# Mutating a nanobody against a DUF739 family protein

The target was a DUF739 family protein from Bacillota, possibly just one domain of it.

Target sequence: MNYVYDYSRFRGDIKAKFKTECNFSRAMGFTSQNSLSDRFNGKVAWRQDEMKKACELLEQPLEMVKTYFFTYVVRK

Starting nanobody, numbered sequentially: QVQLVESGGGLVRPGGSLRLSCAASGSTFSDLSMGWYRQAPGKQRELVARILTDGSTIYADSVKGRFTISRDNAKNAVYLQMNSLKPEDTAVYYCNAKDLDAPIRDYWGQGTQVTVSS

Predicted structure:
């Protein structure tokens, strides 16, 4: 069995604060339309500075890095 | 603890400009995410602008192109330059600081009144 990261809480908080993932991607400073989706799909790893900025944008404590980026589920 | 004191509010005619200042006391200013919020009578407090610890800025759609947030870490200060003011900008403006490296703490100033009227 493989483990993948579960971003459900992070994506929910993005929608609550920024309304769309496109708005959040722009606020992160991502320039490619695939930048955010590639990170959610596991094609691109999140950098530590990106995790910090994401928490800052969502007005959440840095402790939320664990919940947002290091929650995993079993992949079939 | 962080204390925040706003200044620079006042009465101005439509199309005028004001510059708000927020002085912060505390040794960790560069680690704070800073922002300006406003509250008009009978309305909820709303975001106007934020400036993050890396210098990135966010603006409410209603103020984009007219307002500019900036920070001076050497002076422990954040500023809001407000140009092309409209009557709908009338509100109490609050400085906000968030400390993200500890249990989250919001710090708020007492607010400064901005009135845009002919």
């Amino acid at each position: 069995m493989n483990y993948v990261y579960d971003y459900s809480r992070f994506r929910g908080d993005i929608k609550a604060k920024f309304k769309t993932e496109c708005n959040f991607s722009r606020a992160m400073g991502f320039t490619s339309q695939n930048s955010l989706s590639d990170r959610f799909n596991g094609k691109v790893a999140w950098r530590q500075d990106e995790m910090k900025k994401a928490c800052e944008l969502l007005e959440q404590p840095l402790e939320m890095v664990k919940t947002y980026f290091f929650t995993y589920v079993v992949r079939k | 603890q962080v204390q925040l004191v706003e200044s620079g509010g006042g009465l101005v005619r439509p199309g005028g400009s004001l510059r708000l200042s927020c002085a912060a006391s505390g040794s960790t200013f560069s680690d704070l995410s800073m922002g300006w919020y406003r509250q008009a009578p009978g309305k909820q407090r709303e975001l106007v602008a934020r400036i993050l610890t890396d210098g990135s800025t966010i603006y409410a759609d209603s103020v984009k192109g007219r307002f500019t947030i900036s920070r001076d870490n050497a002076k422990n200060a954040v500023y809001l330059q407000m140009n092309s003011l409209k009557p709908e900008d009338t509100a109490v403006y609050y400085c906000n600081a968030k400390d993200l490296d500890a249990p989250i703490r919001d710090y708020w100033g007492q607010g400064t009144q901005v009135t845009v009227s002919s």

All structures and binding effects here were computed, not measured.

## Contacts in CDR2 and CDR3

In trial 1, the I58L, L100I, D101V variant was a stronger predicted binder than the starting design. In CDR2, position 58 traded contact with the target's L57 for F18. In CDR3, I100 kept leucine's contact with target E56 and backbone hydrogen bond with target L62, and also reached target K52. V101 only grazed L62, as aspartate had. Better nonpolar fit may explain the gain, though no mutation was isolated. This became the template, the best design so far, on which the next trials were built.

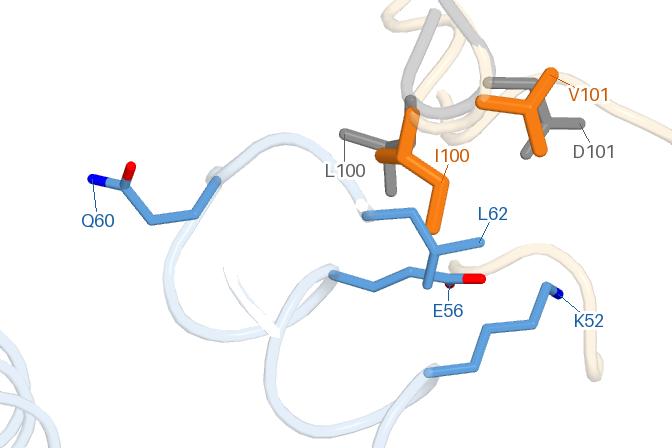
L100I and D101V beside target K52, E56, Q60 and L62, with old side chains gray, new ones orange and target residues blue. Throughout, dashed lines are the polar contacts of just the one model drawn; some don't hold up in repeat predictions, and the text doesn't count them.

Engineered into the template in trial 2, S33G, L52G and I100V were predicted to loosen binding greatly. The binder's L52 had rested against K53, E56 and L57 on a target helix, while S33 in CDR1 only brushed E56. The variant could not be placed reliably. Removing the leucine side chain and shortening I100 plausibly took away too much buried surface.

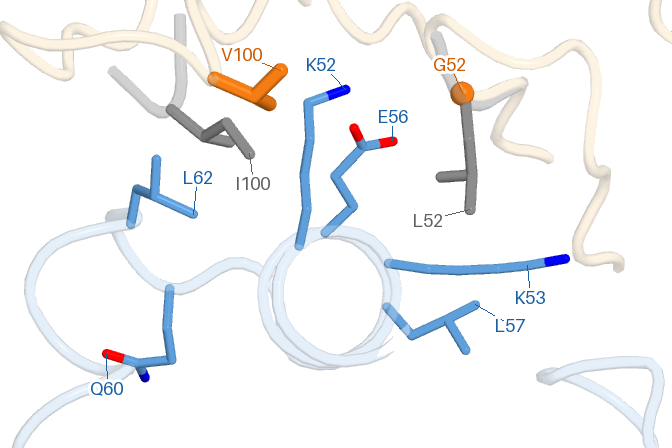
I100V and L52G, overlaid on the template's pose, with target K52, K53, E56, L57, Q60 and L62.

## CDR2 and the target helix around K53

Carrying S33T and L52D in trial 3, the binder was severely impaired in predicted binding. Its position on the target was uncertain, so the new contacts were unknown. Aspartate would put a negative charge near the target's acidic E56 and greasy L57, an unlikely substitute for leucine, although S33T may have contributed.

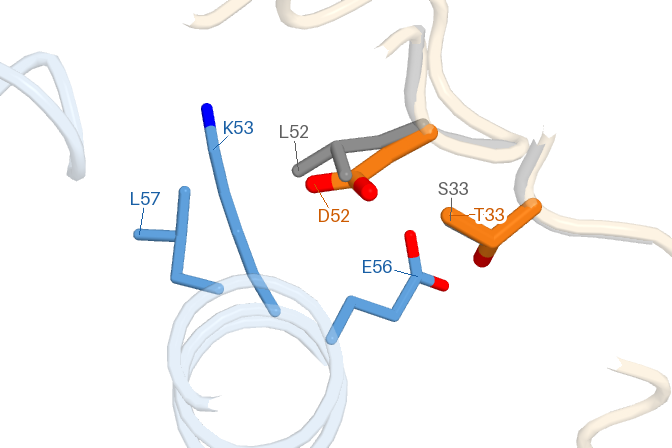
L52D and S33T, overlaid on the template's pose, with target K53, E56 and L57.

In trial 4, L52I with D54S hindered predicted binding. The binder's D54 had formed a salt bridge with the target's K53, which neutral serine cannot do. Isoleucine stays hydrophobic but branches closer to the backbone than leucine. No dependable binding mode emerged, so either charge or shape could have been responsible.

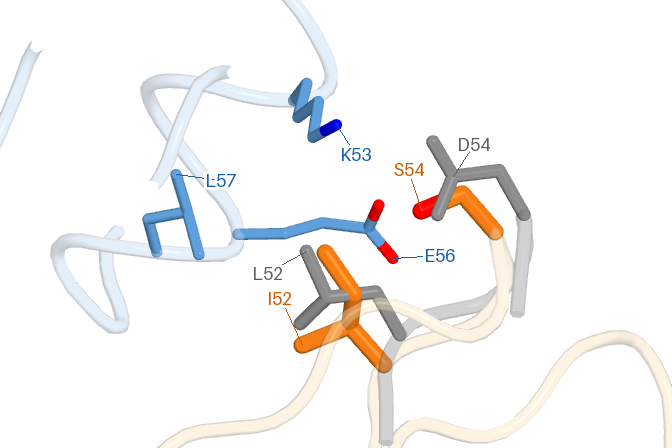
L52I and D54S near target K53, E56 and L57.

Trial 5, S33D with D54S: a far worse predicted binder. Again there was no trustworthy placement. L52 was intact this time, but the charge partner of target K53 was gone, and the new aspartate at 33 might have repelled target E56.

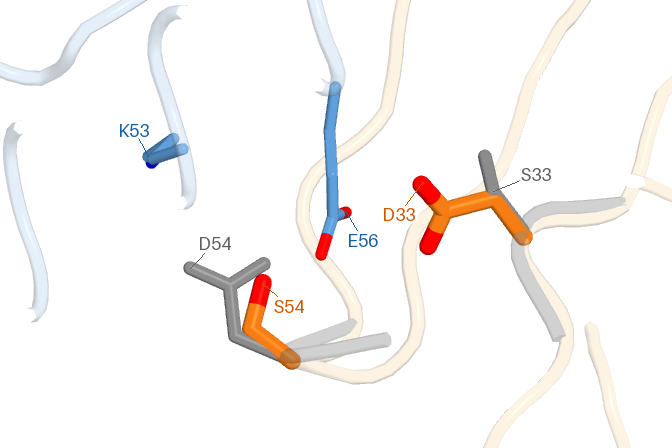
D54S and S33D, overlaid on the template's pose, with target K53 and E56.

The R50P, T53A, I100L variant of trial 6 was expected to bind much more weakly than the template. In CDR2, R50 had lain against target E59, and T53 had hydrogen-bonded to target K52 and E56. The variant's contacts could not be determined, but proline removes a positive charge and constrains the backbone, while alanine lacks a hydroxyl. I100L also undid an earlier change.

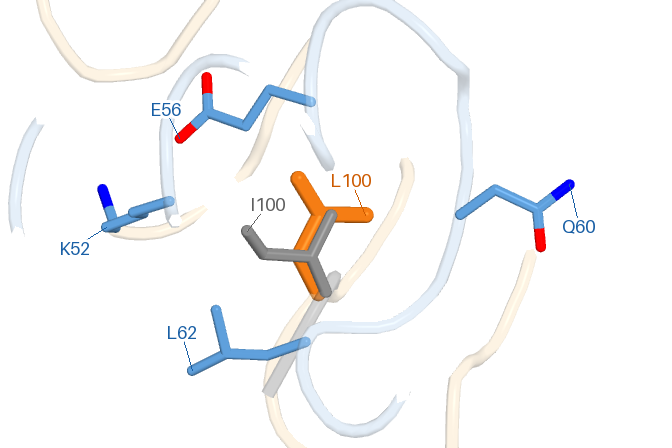
I100L, overlaid on the template's pose, with target K52, E56, Q60 and L62.

Introduced in trial 7, L52I and D54N loosened modelled binding sharply, and the complex remained uncertain. Asparagine has roughly aspartate's shape without its charge, so it could not reproduce the salt bridge to target K53. The drop was larger than with serine in trial 4, for no clear structural reason.

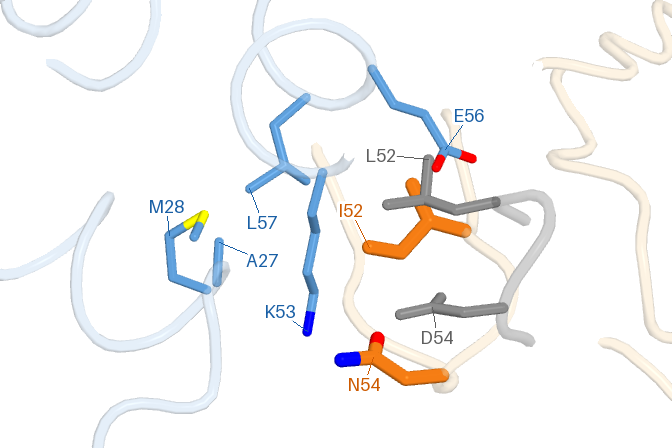
L52I and D54N near target A27, M28, K53, E56 and L57.

With D54I and V101F in trial 8, the binder was heavily impaired in predicted binding. Isoleucine offered nothing to the charge of target K53, and phenylalanine added bulk where valine had just skimmed target L62. Without a credible model of the complex, both explanations remained guesses.

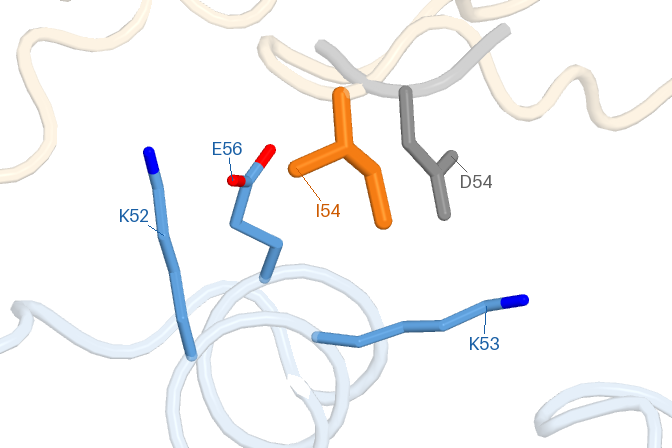
D54I near target K52, K53 and E56.

In trial 9, L52H with T53Q greatly hindered computed binding and left the binding mode unresolved. Histidine brought a polar ring to leucine's place on the target helix, and glutamine was probably too long to mimic threonine's close hydrogen bonds with target K52 and E56.

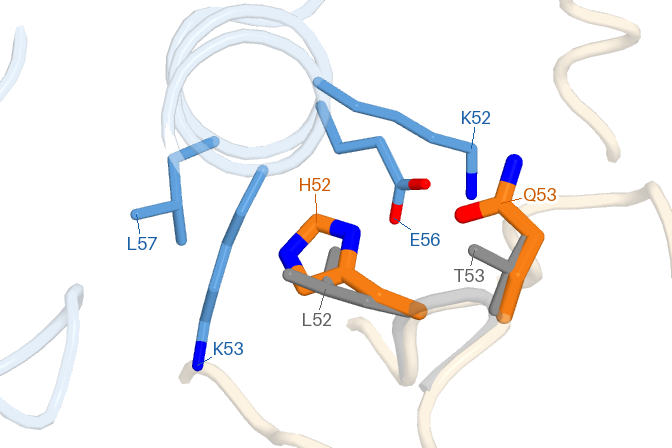
L52H and T53Q, overlaid on the template's pose, with target K52, K53, E56 and L57.

## Around the target's E56 and E59

Trial 10, S33G with T53S: a better predicted binder. G33 remained marginal to the interface. Serine kept the hydrogen bonds to target E56 but gave up threonine's packing there and its bond to target K52. Elsewhere, the binder's R50 gained hydrogen bonds to the backbone of target E56 and L57, and its A102 met target E63, while its K98 lost a salt bridge with target E59. The smaller residues may have let the loops settle differently. This became the template, which also suggested that S33G was not the main problem in trial 2.

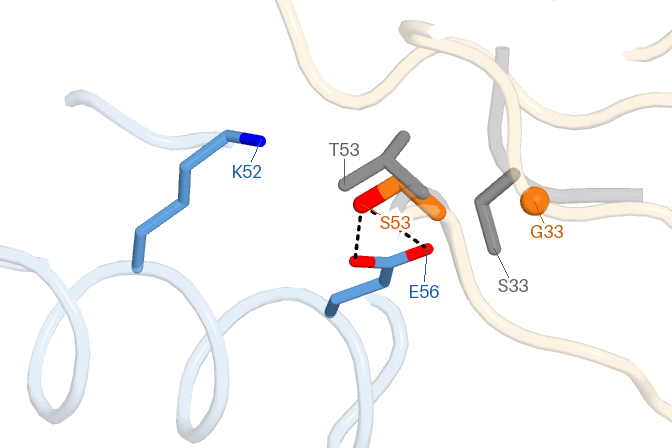
T53S and S33G near target K52 and E56.

The L32I, R50K, I104T variant of trial 11 was a weaker predicted binder than the new template. K50 retained the salt bridge to target E59 but not the backbone hydrogen bonds, which arginine's branched tip is better equipped to make. In CDR3, I104 had packed against Q60 and P61 in a target loop, whereas threonine only brushed P61 and E63. The binder also lost the faint contact at 32 and the A102 contact. Charge alone seemed insufficient at 50, though R50K was not isolated.

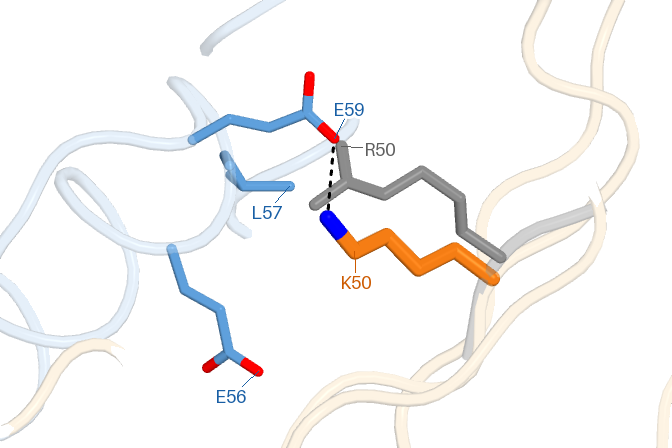
R50K near target E56, L57 and E59.

Built into the template in trial 12, S53L and I100L were predicted to loosen binding substantially. L53 kept a backbone hydrogen bond to target E56 but replaced the hydroxyl's bond with nonpolar contact. L100 kept E56 and the backbone bond with target L62, yet lost isoleucine's packing with target C55 and L62. The binder's R50 also lost its backbone hydrogen bonds and salt bridge, suggesting that the disturbance spread.

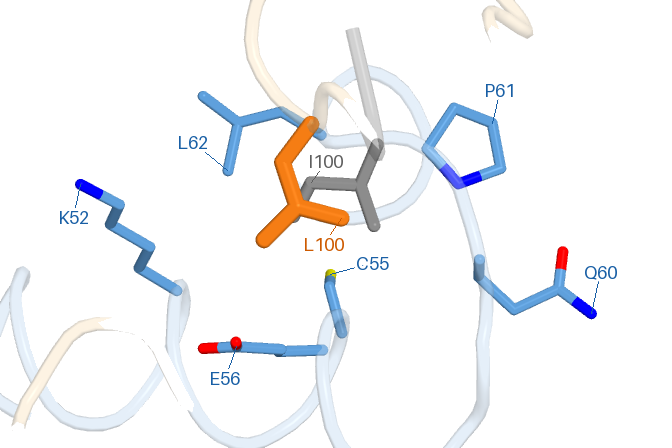
I100L near target K52, C55, E56, Q60, P61 and L62.

Carrying S53L and I104V in trial 13, the binder was again strongly impaired in modelled binding. L53 behaved as before, and R50 lost its bond to the backbone of target L57. V104 reached target P61 but not Q60, and A102 left target E63. Both large drops shared S53L, pointing to a preference for a small hydroxyl side chain there.

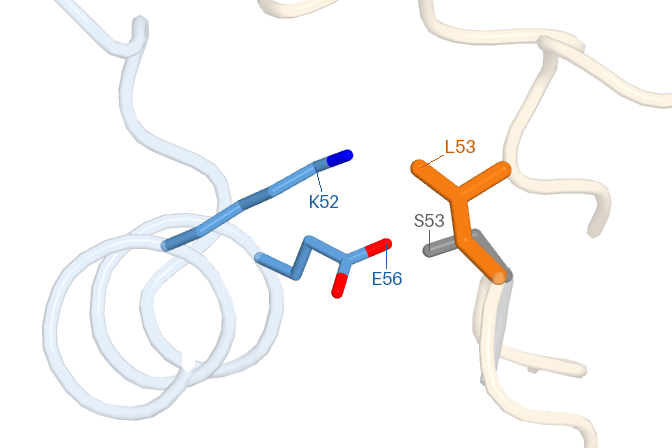
S53L near target K52 and E56.

## CDR3 and the target loop around P61

In trial 14, I100T with I104V hindered predicted binding. Threonine is branched like isoleucine but smaller and polar, and it kept only the contact with target E56, losing C55, L62 and the backbone hydrogen bond. V104 had no consistent contact, and A102 again left target E63. CDR3 seemed less firmly anchored.

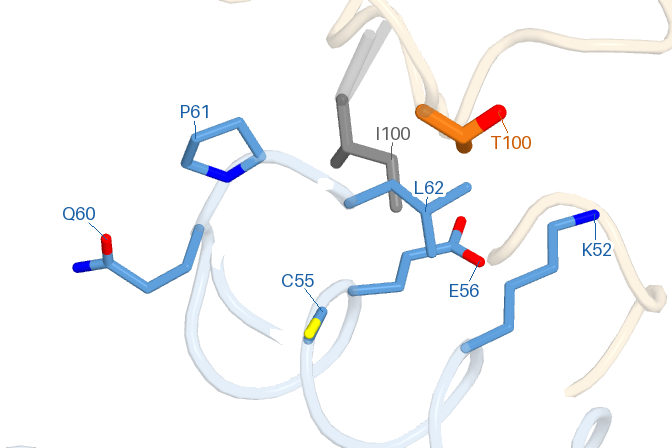
I100T near target K52, C55, E56, Q60, P61 and L62.

Trial 15, L58I with I100L: a worse predicted binder. Both mutations restored starting residues. L58 had nestled against target A27 and L57, whereas isoleucine only grazed L57. L100 held target E56 but lost C55 and L62, including the backbone bond. A new contact between the binder's A102 and target P61 evidently did not compensate. Since these side chains are isomers, branching probably mattered more than hydrophobicity.

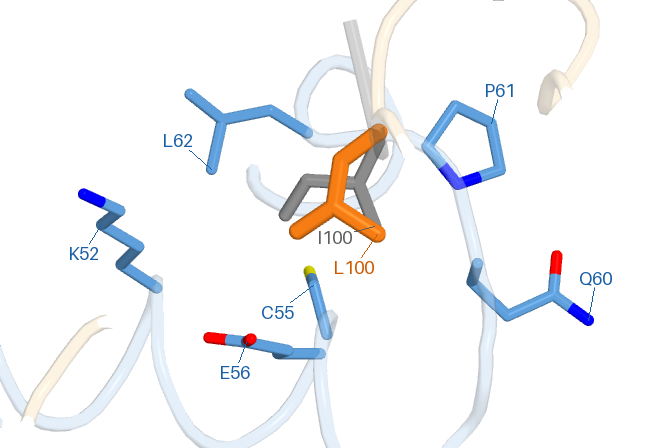
I100L beside target K52, C55, E56, Q60, P61 and L62.

The I104S, D106Q variant of trial 16 was a stronger predicted binder than the template. S104 gave up the packing against target Q60 and P61, and position 106 had no lasting contact before or after. However, the binder's K98 regained its salt bridge with target E59, and the backbone bond with target L62 passed from I100 to V101. Against that, A102 lost target E63, and R50 came near the like-charged target K17. A shift in CDR3, or less negative charge facing an acidic patch, might explain the gain, but the mutated residues' own contacts did not. Both mutations were kept.

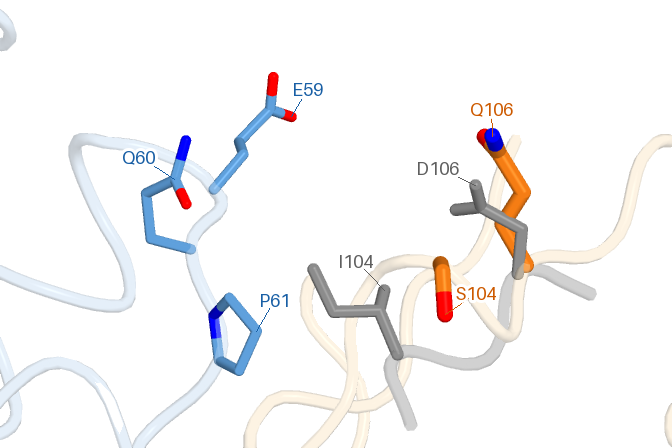
I104S and D106Q near target E59, Q60 and P61.

## The whole interface

The trial 16 design was the best overall, combining S33G, T53S, I58L, L100I, D101V, I104S and D106Q. It was predicted to bind far better than the starting nanobody, with moderate confidence in the modelled interface.

Final sequence: QVQLVESGGGLVRPGGSLRLSCAASGSTFSDLGMGWYRQAPGKQRELVARILSDGSTLYADSVKGRFTISRDNAKNAVYLQMNSLKPEDTAVYYCNAKDIVAPSRQYWGQGTQVTVSS

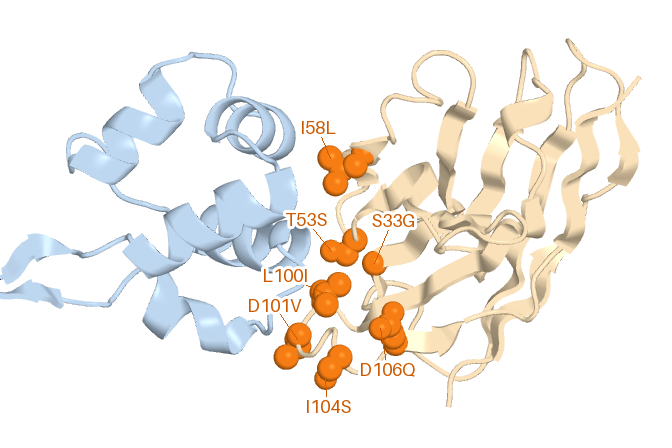
The final complex, with the target pale blue, the binder pale orange and side chains that differ from the start as orange spheres.

The predictions favored a CDR2 that combined hydrophobic and polar contacts. That meant leucine at 52 against target K53, E56 and L57, and leucine at 58 against target F18, A27 and L57. Target K53 was met by the binder's acidic D54 and hydrogen-bonding S56, and target E56 by a small serine at 53, with glycine nearby at 33. Target E59 paired with the binder's R50 and K98, the arginine also bonding to the target backbone.

In CDR3, the predictions favored isoleucine at 100 against target E56, V101 against target L62 with a backbone hydrogen bond, and P103 across target E59, Q60 and P61. Position 104 did not need to be hydrophobic, at least alongside Q106.

They disfavored variants that replaced L52 or R50, neutralized D54, put bulk at 53, or swapped I100 for leucine or something smaller. Every trial changed several residues together, so these single-position preferences remain inferences.